# Tuning a minibinder against an algal peptidylprolyl isomerase

The target, a peptidylprolyl isomerase from Prymnesiophyceae: MTLRLAATLLLAAEAGALSLGAQYNRRAALQLSSSLAATSFSLIAPSAVFADEVTTTASGLKYIEVKEGTGLQPKAGQTVSVHYTGWLDDFDSEKKFDSSYDRRKPLQFAVGTGRVIKGWDEGLLGMKVGGKRRLIIPSELGYGTKGAGGIIPPGATLYFDVELLAVL

The starting 72-residue minibinder: MEESEEERERRLAKLMKKAMREIEELAEEKGVDDDFVDQFARLLFMQLPYLRENPGKVDKLYEYQKELLEKQ

Computed backbone of the complex, before any changes:
Amino acid sequence: MTLRLAATLLLAAEAGALSLGAQYNRRAALQLSSSLAATSFSLIAPSAVFADEVTTTASGLKYIEVKEGTGLQPKAGQTVSVHYTGWLDDFDSEKKFDSSYDRRKPLQFAVGTGRVIKGWDEGLLGMKVGGKRRLIIPSELGYGTKGAGGIIPPGATLYFDVELLAVL
Amino acid sequence: MEESEEERERRLAKLMKKAMREIEELAEEKGVDDDFVDQFARLLFMQLPYLRENPGKVDKLYEYQKELLEKQ
């Protein structure tokens, strides 16, 4: 529901074409988890996986493998079913902007085909069904310098929990 | 330079508004619930960076969503 109303408001704002002065840019400085990512980078441990290790890909996408899936790995063009929660500022912050769990309805789309932001296409293609990742998406792989009026500020980094439920 | 960035954004807004109206009308006509419309709106939101570069892709997303409904 919120995004449906936001999409309508976005259309109205873009029809105006001029800067409208929307005031949604205030945040408390609650940078708890993201600042700790730099602190928790650590030397090699004997185990193959660090609990909060952040992987950075060539594109600049960052992710944490929360749970490695055991099912199918999707190929570009296949339809996937994904549960997610998205935040500004940091995971679990007060700035949640969307969640499929609140609707109890996963998002379905052909992955790797430009039907979702670039960071999602890349992040999901590396997962297997049953897996969970925390994605840290720089603005170049998200909504860029324009953002998405009223919801995503210009230049915002996006934080997503994603769960790959199925390849259909 | 046939279309400025501002003109392209205005055209995108018109296409998105039309597509939202049309998907809402289609959902009402076929008696499907708001989940169908909400999925379309979320896909528009998730595709916004691509749609800014090529607003005509709004029509392709609409036709794809319509085909999903008609196959049921």

The binder's second helix lies against a hydrophobic patch formed by target Leu107, Val116, Ile117, Trp120 and Tyr143, with Asp98, Arg103 and Arg115 nearby. Its first helix meets the target's N-terminal stretch.

Every structure and change in binding here is predicted, not measured. Each mutant is built on, and compared with, the best design so far.

## Gln47Lys

Q: Binder Gln47 rests against target Arg115. True or false: Gln47Lys changes predicted binding very little.

A: False; it deteriorates sharply, and no reliable complex emerges. A long, positive side chain probably sits poorly beside that arginine.

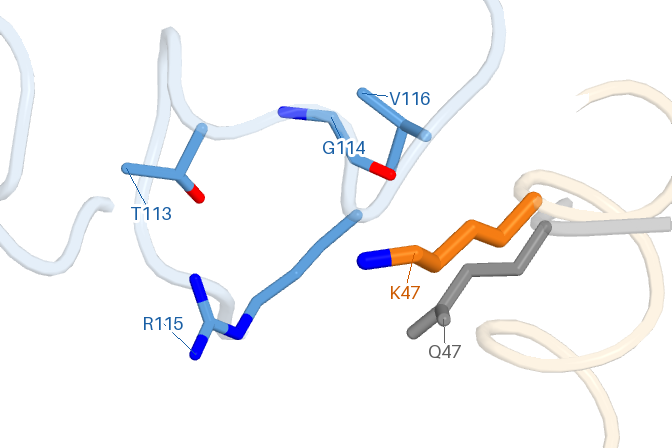
Gln47Lys near target Arg115 and Val116, with the old side chain gray, the new one orange and target residues blue. Here and below, any dashes link polar atoms that lie close in one sampled model; the description keeps to bonds found in a majority of the models.

## Met20Gln/Arg42Lys/Pro49Leu

Q: Binder Met20 grazes target Leu11, Arg42 pairs with Asp98 beside Arg103, and Pro49 contacts Ile117 and Tyr143. Do these mutations favour binding or disfavour it?

A: They strongly disfavour predicted binding, leaving the binder's placement uncertain. Leucine may not fit the proline's niche, but no mutation is isolated.

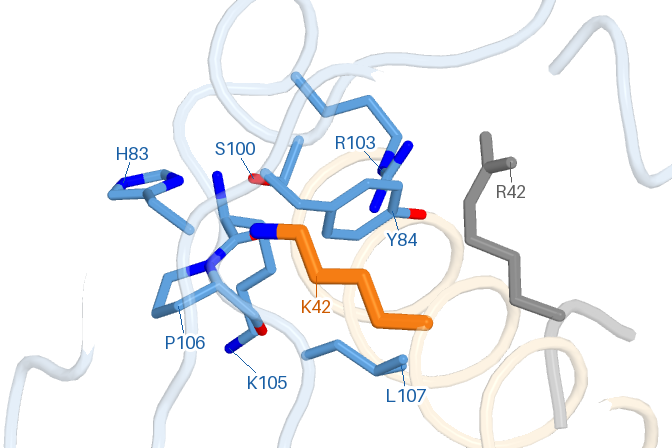
Arg42Lys, overlaid on the earlier design's pose, near target Tyr84, Arg103 and Leu107.

## Leu12Trp/Arg42Lys/Phe45Tyr

Q: Binder Leu12 brushes target Glu14, Arg42 pairs with Asp98, and Phe45 nestles among Tyr143, Ala148 and Ile152. Plainly, does this trio help or harm?

A: It harms predicted binding badly, with no dependable docking. Tyrosine's hydroxyl may be unwelcome among those largely nonpolar neighbours, though the other mutations could be responsible.

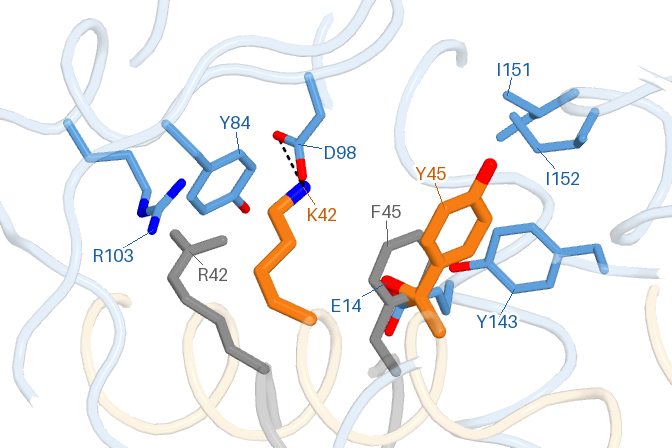
Phe45Tyr and Arg42Lys with target Asp98, Arg103, Tyr143 and Ile152.

## Leu68Ile

Q: Binder Leu68, in the third helix, has no lasting target contact. Does Leu68Ile leave binding better or worse?

A: Neither; predicted binding looks about equal. Isoleucine also stays clear of the target, which probably explains the indifference.

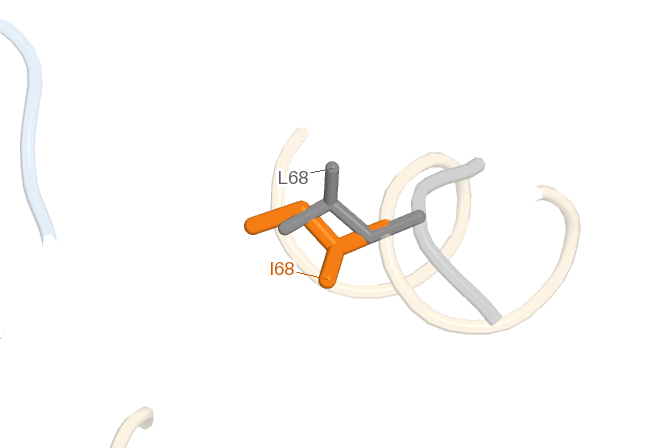
Leu68Ile, with no target residue close enough to draw.

## Ala13Glu/Glu24Lys/Met46Tyr

Q: Binder Ala13 touches target Glu14, Glu24 pairs with Arg4, and Met46 lies against Val116, Ile117 and Trp120. Do these mutations damage the interface?

A: No, predicted binding holds. The binder shifts, its Glu13 meets target Leu5, and Lys24 loses contact. Tyr46 keeps the backbone hydrogen bond to target Ile117, reaches Tyr84 and Phe160, and hydrogen-bonds to Asp98. Gains and losses may cancel.

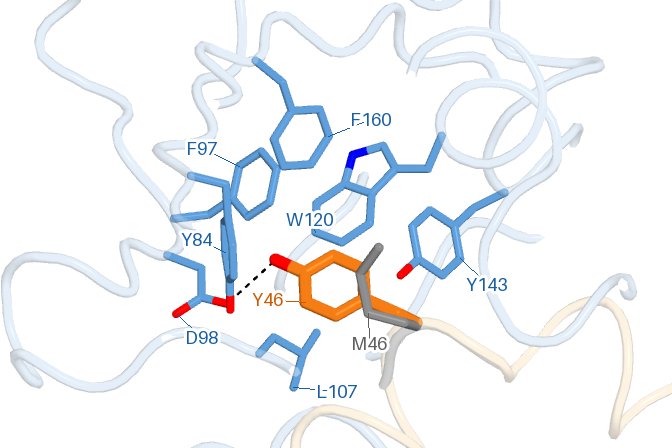
Met46Tyr among target Tyr84, Asp98, Trp120 and Phe160.

## Leu12Lys/Ala41Glu/Phe45Tyr

Q: Binder Leu12 and Ala41 skim target Glu14 and Ala7, while Phe45 leans on Tyr143. True or false: this mutant changes binding very little.

A: False; predicted binding deteriorates severely, and no convincing complex forms. Phe45Tyr is again a suspect, but again position 12 changes too.

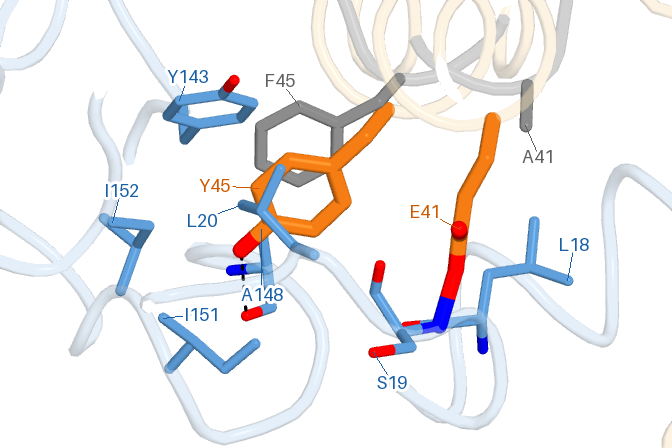
Phe45Tyr and Ala41Glu with target Leu18, Tyr143 and Ile152.

## Ala13Ile/Asp38Glu/Gln39Asn

Q: Binder Ala13 touches target Glu14, Asp38 has no regular partner, and Gln39 contacts Leu107 and hydrogen-bonds to Pro106's backbone. Is binding favoured or disfavoured?

A: Disfavoured, the prediction says. Binder Ile13 meets target Ala13 and Glu38 pairs with Arg103, but Asn39 loses the hydrogen bond. The shorter amide may fall short in this setting.

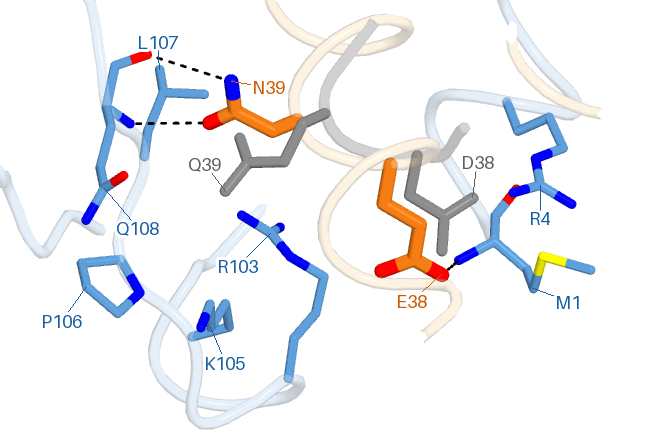
Asp38Glu and Gln39Asn beside target Arg103, Pro106 and Leu107.

## Asp34Asn

Q: Binder Asp34 forms a salt bridge with target Arg4. Does Asp34Asn help or harm?

A: Neither, really, in the prediction. Asn34 merely brushes target Met1 and Thr2, suggesting that the lost bridge contributes little.

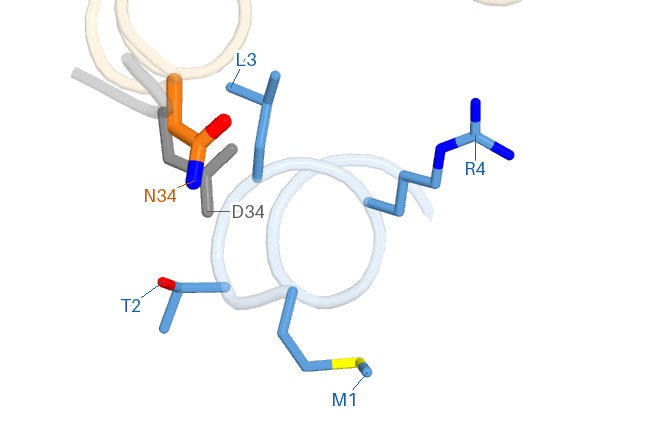
Asp34Asn near target Met1, Thr2 and Arg4.

## Leu12Ile/Glu24Asn/Gln39Lys

Q: Binder Leu12 grazes target Glu14, Glu24 pairs with Arg4, and Gln39 bonds to Pro106's backbone. Is this mutant better or worse?

A: Far worse in predicted binding, with no trustworthy placement. Lys39 would bring positive charge near target Lys105, one possible cause among the three mutations.

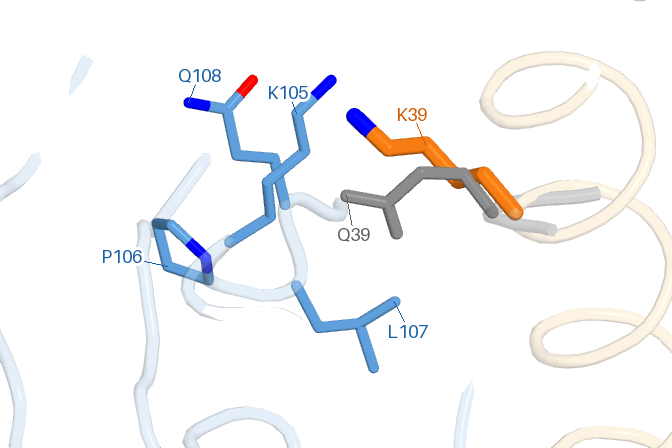
Gln39Lys beside target Lys105, Pro106 and Leu107.

## Phe45Leu

Q: Binder Phe45 sits against target Tyr143, Ala148 and Ile152. Does Phe45Leu damage the interface?

A: Yes, predicted binding suffers. Leu45 keeps the backbone hydrogen bond to target Tyr143 and meets Leu10, but loses Ala148 and Ile152. The ring apparently fills this niche better.

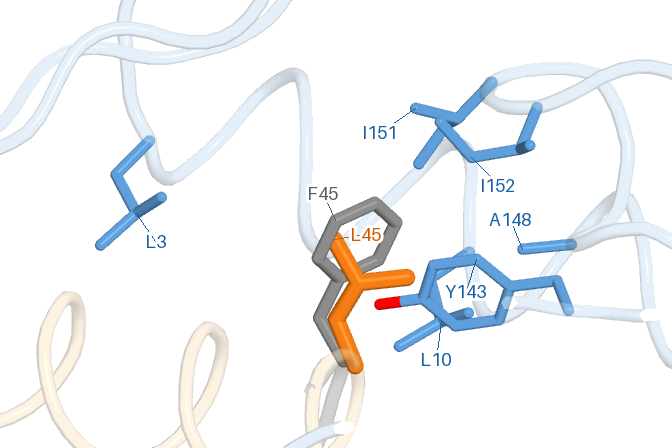
Phe45Leu with target Leu10, Tyr143, Ala148 and Ile152.

## Asp38Glu/Arg42Pro/Leu48Ala

Q: Binder Asp38 is unpartnered, Arg42 pairs with target Asp98, and Leu48 contacts Tyr143 and Ala148. True or false: this mutant changes binding very little.

A: False; predicted binding falls steeply, and the binder finds no clear position. Proline may disrupt the main binding helix, while alanine removes hydrophobic bulk.

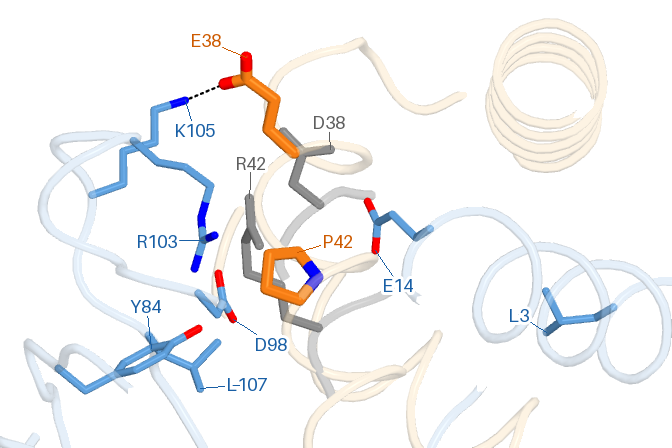
Arg42Pro and Asp38Glu near target Tyr84, Asp98 and Arg103.

## Gln47Gly

Q: Binder Gln47 lies against target Arg115. Does Gln47Gly favour binding or disfavour it?

A: It favours predicted binding and becomes the best design so far. Gly47 hardly touches the target, but the binder shifts: its Leu43 gains target Phe109, Met20 gains Leu10, and Ala41 gains Ala6. Removing the side chain probably lets the helix settle better.

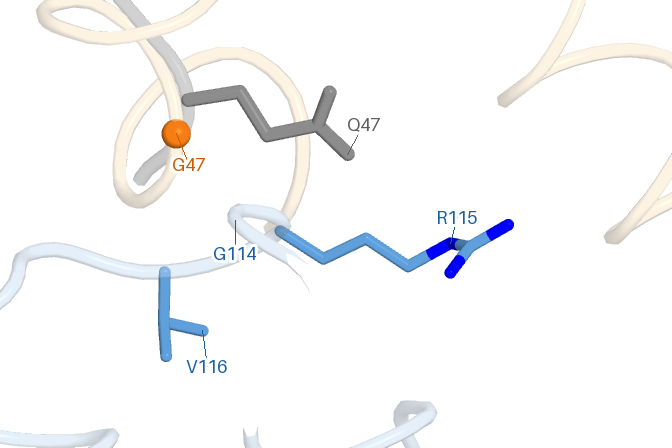
Gln47Gly beside target Gly114, Arg115 and Val116.

## Leu43Arg/Leu44Tyr/Tyr50Gln

Q: Binder Leu43 contacts target Leu107 and Phe109, Leu44 skims Leu10, and Tyr50 covers Gly114 and Val116 through Lys118. Does this trio help or harm?

A: It harms predicted binding greatly. Binder Arg43 and Gln50 hydrogen-bond to the target backbone at Gln108 and Val116, and Tyr44 grazes Leu9. Those bonds seem poor compensation for the lost packing.

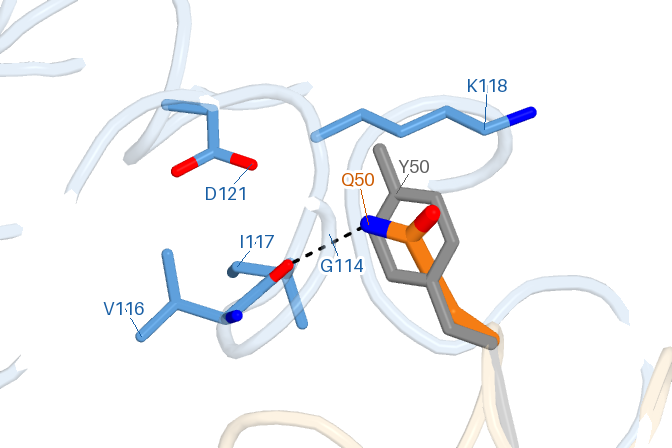
Tyr50Gln near target Gly114, Val116 and Lys118.

## Gly47His

Q: Binder Gly47 lightly touches target Arg115 and Val116. Does Gly47His leave binding better or worse?

A: Much worse in the prediction, which yields no credible complex. As with lysine, there seems too little room for the side chain.

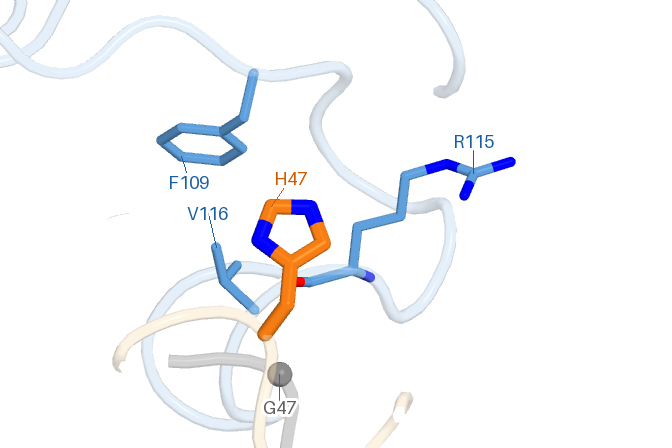
Gly47His near target Phe109, Arg115 and Val116.

## Asp38Glu

Q: Binder Asp38 now touches target Thr2. Does Asp38Glu alone damage the interface?

A: No, predicted binding holds. Glu38 reaches target Leu5 and Arg103 without evident benefit, so either acid seems acceptable.

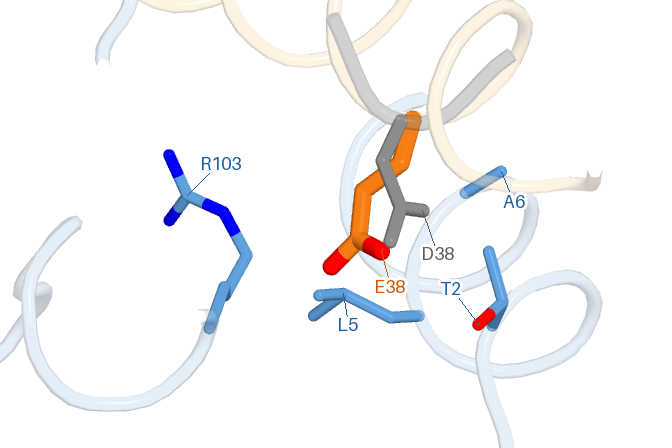
Asp38Glu with target Thr2, Leu5 and Arg103.

## Gln39Asn/Ala41Arg/Arg42Ala

Q: Binder Gln39 bonds to the backbone of target Pro106 and Gln108, Ala41 touches Ala6, and Arg42 pairs with Asp98 beside Arg103. True or false: this mutant changes binding very little.

A: False; predicted binding improves, and all three mutations are kept. Binder Asn39 hydrogen-bonds to target Arg103 and the backbone of Lys105 and Pro106, while Arg41 meets Leu9 and Leu10. Ala42 gives up the salt bridge but may relieve repulsion and crowding at target Arg103. That could explain why Asn39 fits here, though credit is shared.

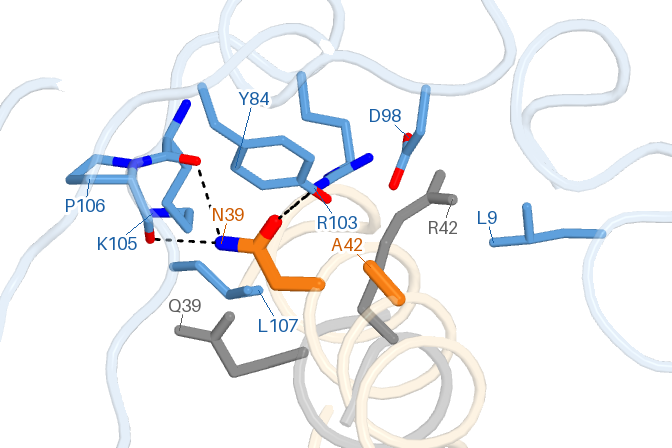
Gln39Asn and Arg42Ala near target Asp98, Arg103, Lys105 and Pro106.

## Asp38Glu/Gly47Gln/Lys57Glu

Q: Binder Asp38 touches target Arg103, Gly47 grazes Arg115 and Val116, and Lys57 has no regular partner. Is binding favoured or disfavoured?

A: Strongly disfavoured, as computed. Binder Glu38 keeps its contact, Gln47 presses on target Arg115, and Glu57 brushes it. Binder Leu43 loses target Phe109, reversing a gain from glycine, so Gly47Gln is the likeliest cause.

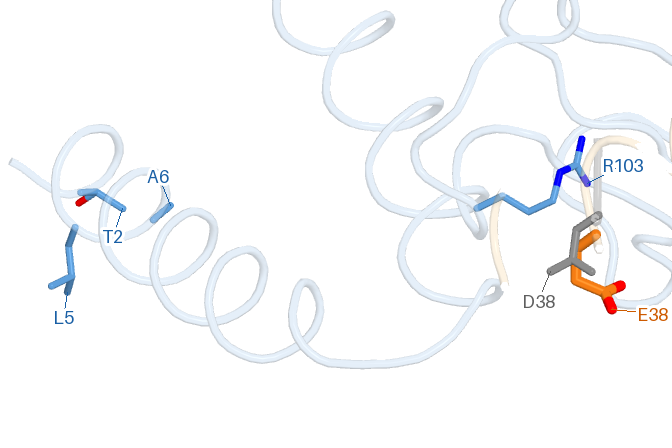
Asp38Glu near target Leu5, Ala6 and Arg103.

## Glu24Arg/Lys57Leu/Lys60Glu

Q: None of binder Glu24, Lys57 and Lys60 now holds a lasting target contact. Does replacing them help or harm?

A: It helps predicted binding, and the mutant is kept. Binder Arg24 forms a salt bridge with target Glu14, and Glu60 forms one with Arg115, which Leu57 grazes and Leu61 now contacts. Better charge matching probably contributes, though no mutation is isolated.

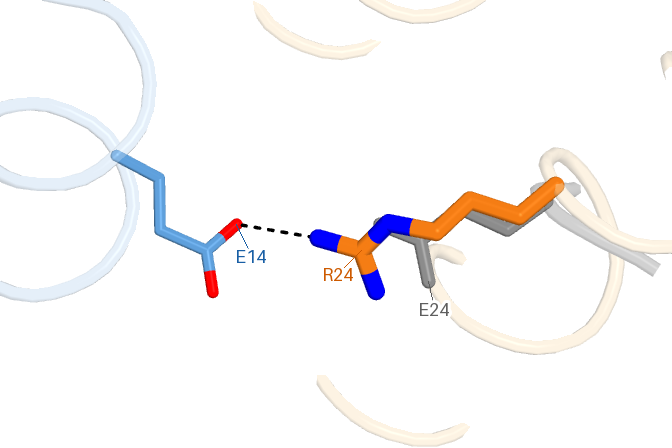
Glu24Arg with target Glu14.

## The resulting design

The best design overall: MEESEEERERRLAKLMKKAMREIRELAEEKGVDDDFVDNFRALLFMGLPYLRENPGLVDELYEYQKELLEKQ

It carries Glu24Arg/Gln39Asn/Ala41Arg/Arg42Ala/Gln47Gly/Lys57Leu/Lys60Glu. It is predicted to bind far better than the start, with a confidently modelled interface.

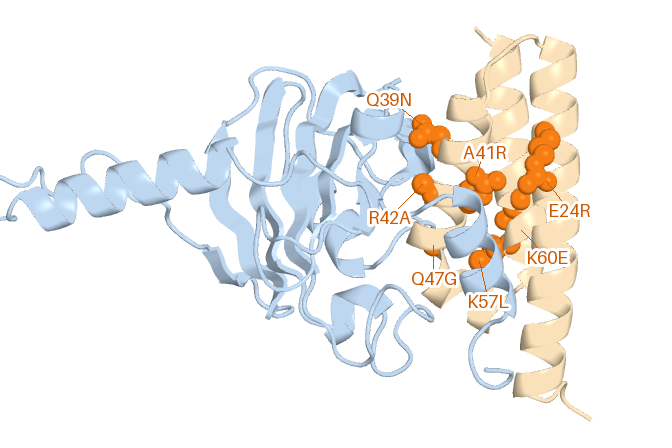
The final complex, with the target pale blue, the binder pale orange and side chains that differ from the start as orange spheres.

## What this target wants

The predictions favour a hydrophobic face on the binder's second helix: Leu43 against target Leu107 and Phe109, Phe45 by Tyr143 and Ile152, Met46 against Trp120, Pro49 on Ile117, and Tyr50 along Val116 and Lys118. Phenylalanine beats leucine at 45, and position 46 may also accept tyrosine. Binder position 47 does best as glycine.

Around that core, they favour binder Asn39 together with Arg41 and a small residue at 42, plus charges complementing target Glu14 and Arg115 at positions 24 and 60. These preferences rest on grouped mutations.

The clearest thing to avoid is bulk at binder position 47. More tentatively, the predictions discourage proline at 42, lysine at 39, tyrosine at 45, and trading the packing at 43 and 50 for polar contacts.